On this surface, one lysine catches the eye first. It carries a positive charge at the edge of a mostly greasy patch, so a binder has two jobs here: answer the charge and cover the grease.

The target is a TetR-like C-terminal domain-containing protein from Paenibacillus, and the binder is a nanobody, a single antibody domain that reaches out with three loops, CDR1 to CDR3. No binding experiment stands behind anything that follows: the structures and the outcomes alike are computed.

Target sequence: MLFEHIYEHSAIYTVFMKSDMLIVLREKMFIALKKISTEELVYTRKDIDEELLIIYSLNALLGLIFHWVESSFKHSPAYMQEQLVKIINYHPTVAKTAIKGSTKR
Starting nanobody: EVQLVESGGGLVQAGGSLRLFCAASGFTDDYLFIAWLRQAPGKRREWVALIFDDGEIHYADSVKDRFTISRDNAKNTVSLQMNSLKPEDTAIYFCARLDFFFPLLWGQGTQVTVSS

Computed backbone of the complex, before any changes:
Amino acid sequence: MLFEHIYEHSAIYTVFMKSDMLIVLREKMFIALKKISTEELVYTRKDIDEELLIIYSLNALLGLIFHWVESSFKHSPAYMQEQLVKIINYHPTVAKTAIKGSTKR
Amino acid sequence: EVQLVESGGGLVQAGGSLRLFCAASGFTDDYLFIAWLRQAPGKRREWVALIFDDGEIHYADSVKDRFTISRDNAKNTVSLQMNSLKPEDTAIYFCARLDFFFPLLWGQGTQVTVSS
């Protein structure tokens, strides 16, 4: 849904693709989304610093979105959504980090 | 639902001036920016000027010092003053708004024709 929304309105993003305005746009989106996240979302985890969670999550999401924009929307919106879900659910282990020559079992 | 309506287009001789208006209906407050874009025949749509919600303004190099964007938040309007118009400014001019939780909104456009 998010990536489909961005793609459906990709004309505005492609207008800025080859200018330094893309960097400005990303900065403005981060500031605005941080304000919304701070003012309108309810956080129930007491053992996680809310500000750090917001900074981490927004930068990760914007990084993925703006990489996609800069690639001229190389991947489909469905692929981007699918990969985001997989990344969020990723639980890294040594076997999942592409270890050279290691096998067992 | 928010709708954008452009007005103020027309035919003008080179060196002349026009003022475009963009009016929103519905509601406002939660947007990233409001921008003027244009599309000349056979060309891709390009941005012309924009104003962020915090008031920061940017212009494309091709119109800098000739065009001025301004905003009246009380009237939910954005205007584009276009001075020293050139034939290459001939295009359909669009008002666009990016909202965080709502789709990007486009007006229908207003034609500006600059004759030599």
């Amino acid at each position: 849904m998010l990536f489909e929304h961005i793609y459906e309105h990709s004309a505005i993003y492609t207008v800025f693709m080859k200018s330094d305005m893309l960097i400005v746009l990303r900065e403005k989106m981060f500031i605005a989304l941080k304000k919304i996240s701070t003012e309108e979302l309810v956080y129930t985890r007491k053992d996680i610093d809310e500000e750090l969670l917001i900074i981490y999550s927004l930068n990760a999401l914007l990084g993925l979105i703006f990489h996609w924009v800069e690639s001229s929307f190389k991947h489909s919106p469905a692929y981007m959504q699918e990969q985001l879900v997989k990344i969020i659910n990723y639980h890294p282990t040594v076997a999942k980090t592409a270890i050279k020559g290691s096998t067992k079992r | 639902e928010v709708q954008l309506v452009e007005s103020g287009g027309g035919l003008v001789q080179a060196g002349g001036s026009l003022r475009l208006f963009c009016a929103a209906s519905g509601f406002t407050d939660d947007y990233l920016f409001i921008a003027w874009l244009r599309q000349a025949p056979g060309k891709r749509r390009e941005w012309v000027a924009l104003i962020f919600d915090d008031g920061e303004i940017h212009y494309a190099d091709s119109v800098k010092d000739r065009f001025t964007i301004s905003r009246d938040n009380a009237k939910n309007t954005v205007s584009l003053q276009m001075n020293s118009l050139k034939p290459e400014d001939t295009a359909i001019y669009f008002c666009a708004r990016l909202d965080f939780f709502f789709p990007l909104l486009w007006g229908q456009g207003t034609q500006v024709t600059v004759s030599s």

Residues are numbered straight along each chain, not by an antibody scheme. The lysine is the target's K28. In the starting model two CDR2 acids of the binder, D54 and E56, form salt bridges with it. Around it, binder F52 covers M21, V24 and K28 of the target, and L50 sits on F16 and M21. From CDR1, L32 and F33 cover L25 and its neighbours. CDR3 lays F100 and F101 toward target residues A32, L33 and I36, while P103 and L104 meet H5, H9 and I12.

We begin in CDR3 with the mutant F100P + L104V. It is a better predicted binder than the starting design, and becomes the running best. F100 touches the target's M29, A32, L33 and I36; P100 keeps only A32. V104 holds on to H9 and I12, as L104 does, and framework L37 adds V15. The contacts don't really explain the gain, since more are lost than won, and the two replacements are not separated.

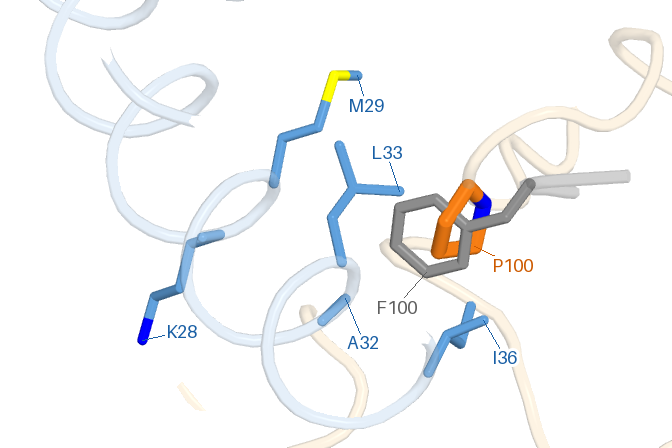
F100P, with the old side chain in gray, the new one in orange, and target residues K28, M29, A32, L33 and I36 in blue. Only one of the repeated predictions is pictured each time, with dashes for its possible hydrogen bonds; some don't hold up in repeat predictions, and the text doesn't count them.

Next, CDR2: L50I + F52G. Predicted affinity is much lower, so the running best stays. L50 rests on the target's F16 and M21, and F52 covers M21, V24 and K28. For the mutant, the model finds no placement it can trust, so there are no new contacts to read. A likely factor is that glycine has no side chain with which to replace the phenylalanine's cover, though the pair is tested only together.

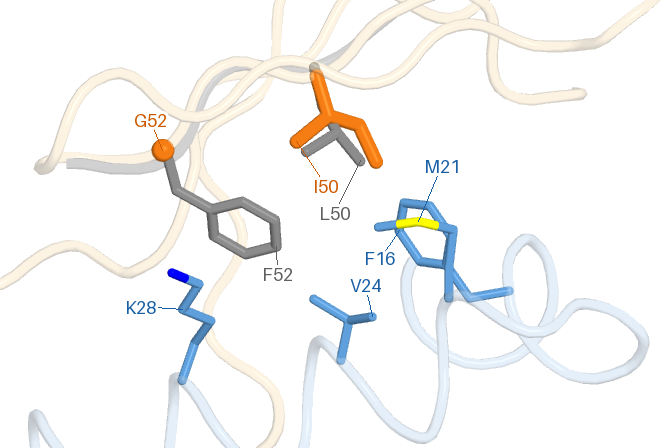
L50I and F52G laid onto the earlier design's pose, with target residues F16, M21, V24 and K28.

F52Y + F101M touches CDR2 and CDR3 at once. This mutant is a poorer predicted binder, and the running best is unchanged. Y52 still meets V24 and K28 of the target but lets go of M21. M101 stays against L33, just as F101 does. Perhaps the tyrosine's polar hydroxyl suits this greasy spot less well than plain phenylalanine.

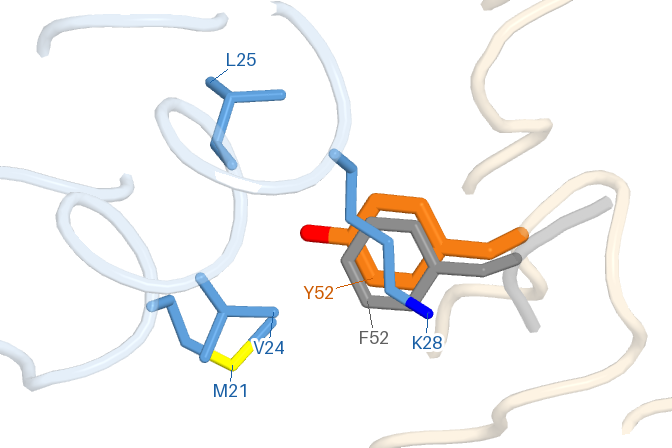
F52Y, with target residues M21, V24, L25 and K28.

Now L32E in CDR1, joined by F101S in CDR3. Together they are predicted to destabilize the complex, and we keep the running best. L32 lies on the target's K28 and M29, F101 on L33; neither E32 nor S101 holds a steady contact. Neighbouring F33 also loses I12 and F16. Both replacements trade a greasy side chain for a polar one, which probably costs cover on this surface.

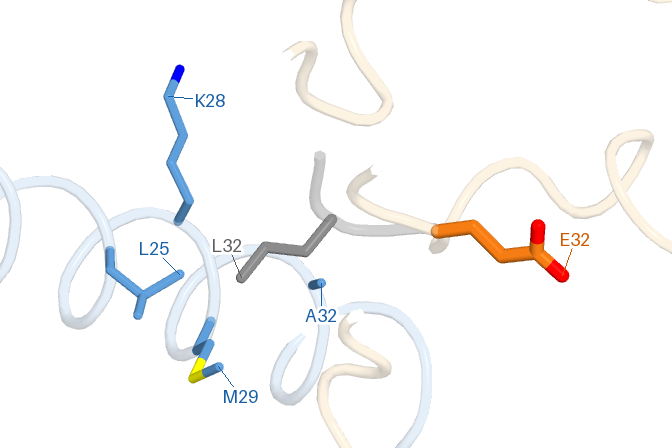
L32E, with target residues L25, K28, M29 and A32.

The same CDR1 position returns in L32V + F102Y. Predicted affinity is lower, and the mutant is set aside. V32 loses hold of K28 and M29, while F33 drops I12 and F16 and P100 drops A32. There are gains too: the backbone of Y102 hydrogen-bonds to the target's H5, D30 forms a salt bridge with K35, Y31 reaches A32 and F33 reaches K28. On balance, the lost greasy cover may outweigh the new polar links.

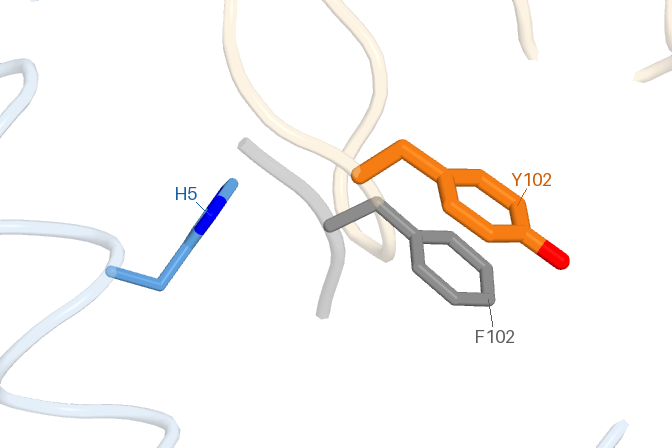
F102Y, with target residue H5.

L50F + L98T pairs CDR2 with the base of CDR3. The expected effect is to hurt binding, so the running best holds. F50 touches the same two target residues as L50, F16 and M21. T98 only brushes Y13, where L98 grazes I12, Y13, L25 and M29. Around them, L37 loses V15, W47 loses F16 and P100 loses A32. The bulkier ring at 50 may disturb its neighbours, but L98T could share the blame.

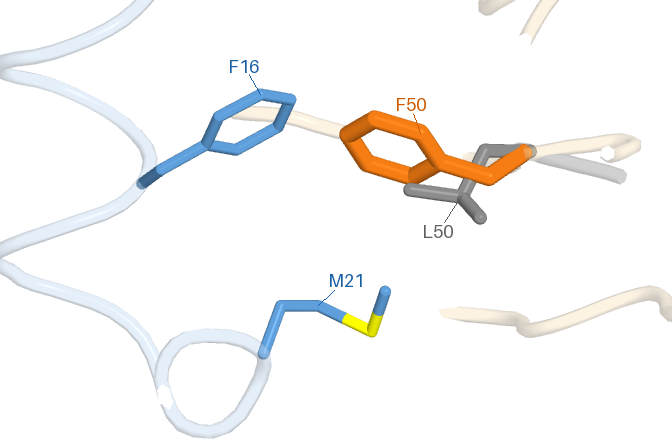
L50F, with target residues F16 and M21.

Tyrosine goes in twice in L32Y + L50Y. The result is a large predicted loss, and nothing is carried forward. Before the change, L32 covers K28 and M29 of the target and L50 covers F16 and M21. Afterwards the model cannot settle the complex, so what the tyrosines would touch is unknown. Both are larger than leucine and carry a polar hydroxyl, which may fit poorly here.

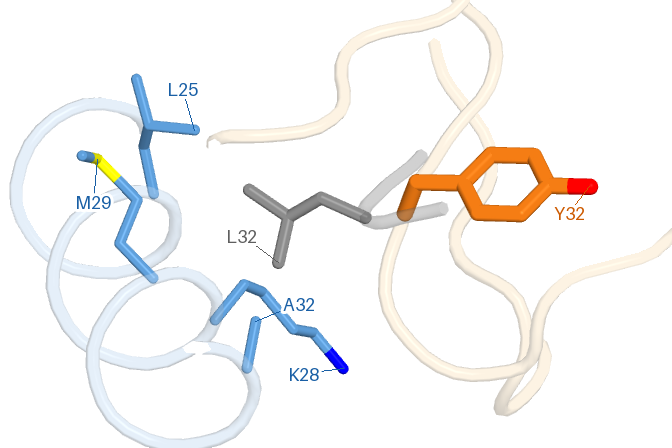
L32Y, with target residues L25, K28, M29 and A32.

F33Y in CDR1 comes with E56F in CDR2. Predicted affinity falls far below that of the running best, which stays in place. F33 sits on the target's I12, F16 and L25, and E56 pairs with K28. No reliable pose emerges for the mutant. One plain reason is available: phenylalanine has no charge, so F56 cannot form E56's salt bridge. How much F33Y adds to the damage is left open.

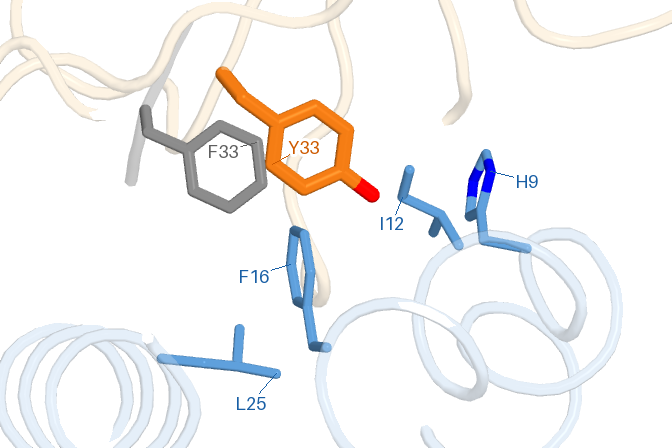
F33Y, with target residues H9, I12, F16 and L25.

In L50R + V104T, arginine takes the CDR2 position and threonine the one in CDR3. The mutant is a much poorer predicted binder, and the running best survives. L50 covers F16 and M21 of the target; V104 covers H9 and I12. The modelled arrangement is too uncertain to say what replaces those contacts. Arginine puts a charge where a greasy side chain meets greasy partners, a probable handicap.

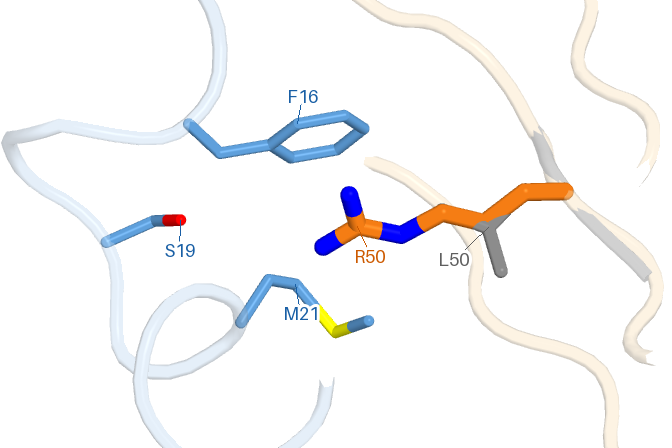
L50R laid onto the earlier design's pose, with target residues F16, S19 and M21.

Back to CDR2 for L50A + D54Y. This pair is predicted to destabilize the complex strongly, and we return to the running best. L50 gives cover on F16 and M21, while D54 is one of the two acids holding the target's K28. Again the computed pose is not dependable. Tyrosine lacks the negative charge for that salt bridge, and alanine offers much less greasy surface than leucine, so either replacement could contribute.

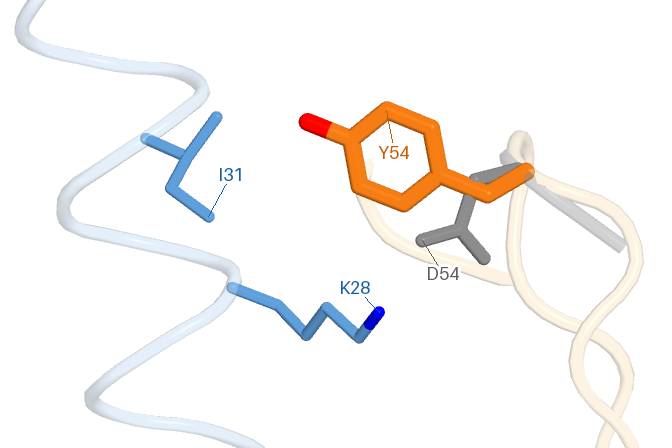
D54Y laid onto the earlier design's pose, with target residues K28 and I31.

H58Y + V104L puts a tyrosine at the edge of CDR2 and restores the starting leucine in CDR3. It is a poorer predicted binder, so the running best remains. Y58 keeps M21 of the target and adds V24. L104 keeps H9 and I12, and its backbone gains a hydrogen bond to H9. Elsewhere, L37 loses V15, P100 loses A32 and W106 loses I12. Leucine's extra bulk may unsettle these neighbours, though the pair doesn't prove it.

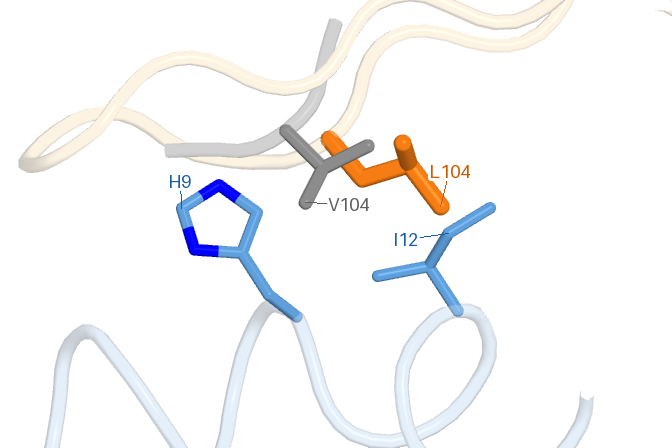
V104L, with target residues H9 and I12.

With E56L + F102H, predicted affinity is lower, and the running best is kept. L56 just grazes V24, whereas E56 holds the target's K28 by charge. H102 gains a backbone hydrogen bond to H5, where F102 makes only slight contact. D30 now pairs with K35, and D53 with K28. Yet L32 loses M29, and L37 loses both I12 and V15. The new salt bridges evidently don't rescue the prediction; lost greasy cover is a plausible reason.

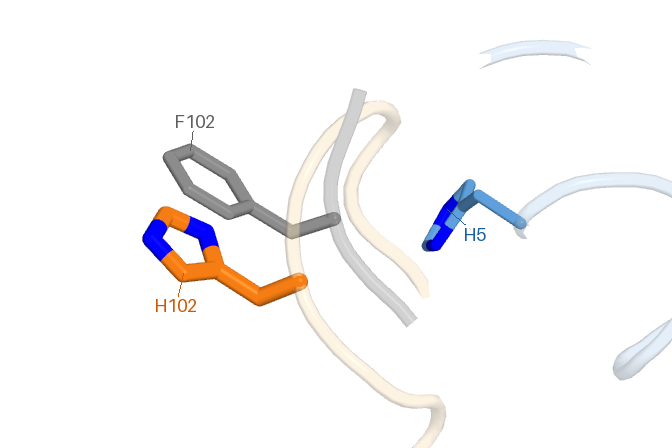
F102H, with target residue H5.

D54E + V104F keeps the acid in CDR2 but lengthens it, and puts an aromatic ring in CDR3. A large predicted loss follows, with no change to the running best. D54 pairs with K28 of the target, and V104 sits on H9 and I12. The mutant's pose can't be trusted, so its contacts stay unknown. Since glutamate is also negative, charge alone doesn't guarantee a good prediction; its extra length, or the much larger ring at 104, may be the trouble.

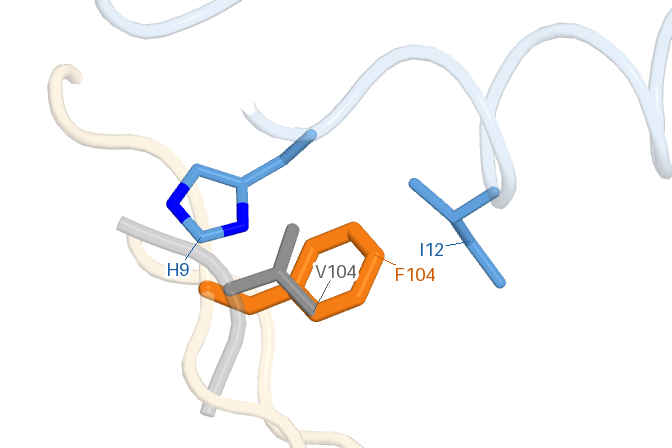
V104F, with target residues H9 and I12.

Here L32R in CDR1 meets F102L in CDR3. The combination is expected to hurt binding, and the running best stands. R32 has no lasting contact, while L32 touches K28 and M29. L102 brushes H5 of the target, much as F102 does. L98 gains I12, but F33 loses I12 and F16, and P100 loses A32. Arginine brings a positive charge close to the positive K28, which probably doesn't help.

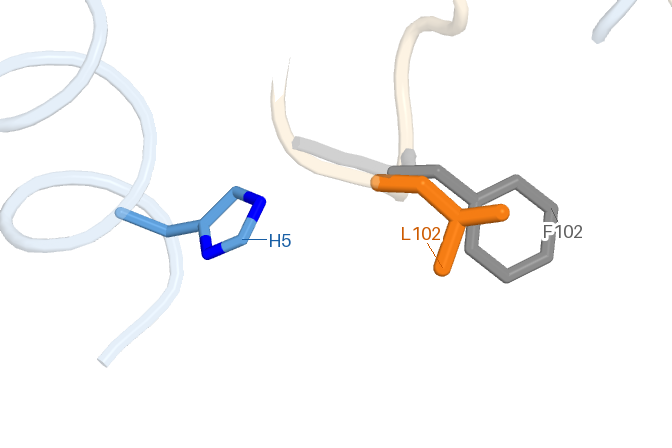
F102L, with target residue H5.

Tyrosine comes back to CDR2 in H58Y + P103S, this time with a serine in CDR3. The mutant is predicted to stabilize the complex by a wide margin, and both replacements enter the running best. H58 touches only M21 of the target; Y58 covers M21 and V24. P103 packs against H5, while S103 forms a hydrogen bond with it. Nearby, F102 gains I65. Tyrosine's larger aromatic surface and serine's polarity both suit these contacts, but their shares cannot be divided.

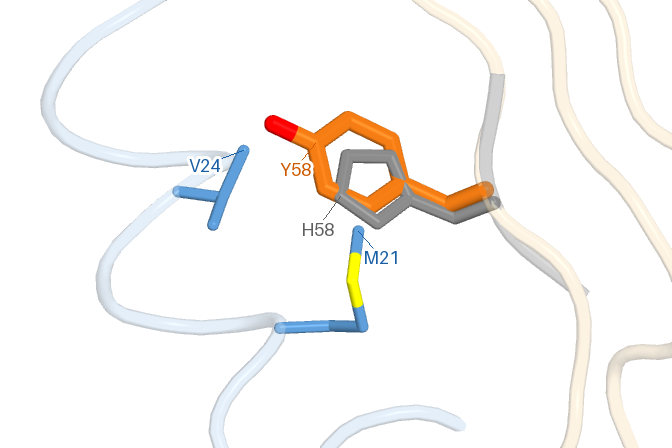
H58Y, with target residues M21 and V24.

On that background, CDR1 changes twice: L32V + F33W. Predicted affinity is higher again, and this mutant becomes the running best. V32 lets go of K28 and M29, but W33 picks up both and keeps L25, while giving up F33's contacts with I12 and F16. Y31 gains A32 and I36, and F52 gains L25. L50 loses F16, L98 loses Y13 and P100 loses I36. Tryptophan's broad aromatic surface may make up for the smaller valine beside it.

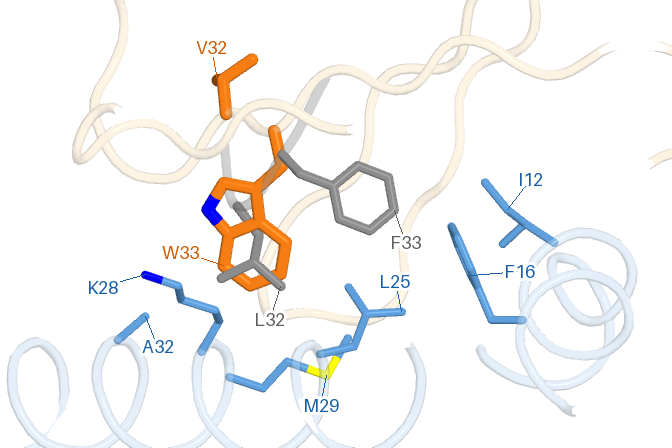
F33W and L32V, with target residues I12, F16, L25, K28, M29 and A32.

That mutant is the overall best. Against the starting design it carries L32V, F33W, H58Y, F100P, P103S and L104V, and its predicted gain is large.

Final nanobody: EVQLVESGGGLVQAGGSLRLFCAASGFTDDYVWIAWLRQAPGKRREWVALIFDDGEIYYADSVKDRFTISRDNAKNTVSLQMNSLKPEDTAIYFCARLDPFFSVLWGQGTQVTVSS

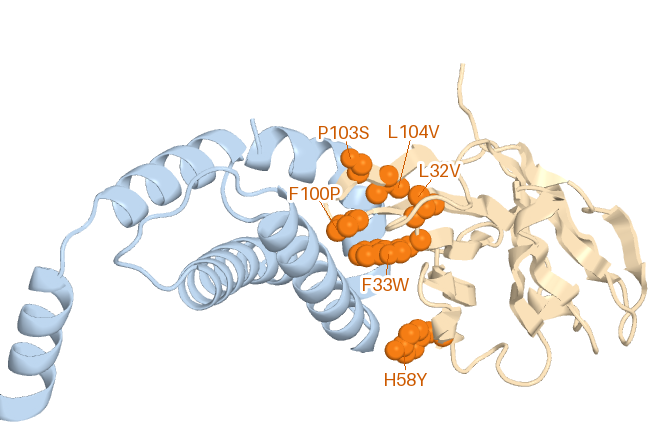
The whole final complex, target pale blue and binder pale orange, with the side chains that differ from the start as orange spheres.

So what does this target want? The predictions favor negative charge at K28: keep D54 and E56. Every replacement tried at either position scores lower, even D54E, though always with a partner. Around the lysine they favor greasy and aromatic cover: L50 on M21, F52 across M21, V24, L25 and K28, and Y58 on M21 and V24. All five alternatives at 50 do worse, large or small, again never alone.

In CDR1, W33 is the broad contact, on L25, K28 and M29. Valine at 32 does well beside it but poorly beside F102Y, so its value depends on company. In CDR3, F102 ends up among I6, Y13, M29, L62, I65 and F66, and the tyrosine, histidine and leucine tried there all come with losses. F101 covers L33 and I36, S103 bonds to H5, and V104 fits by H9, I12 and Y13. P100 is favored too, for reasons the contacts leave unclear.

What to avoid: charged side chains at 32 or 50, loss of the acids facing K28, and new polar links bought with greasy cover. One loose end remains in the final model, where the binder's R44 sits near the target's K18, like charge facing like.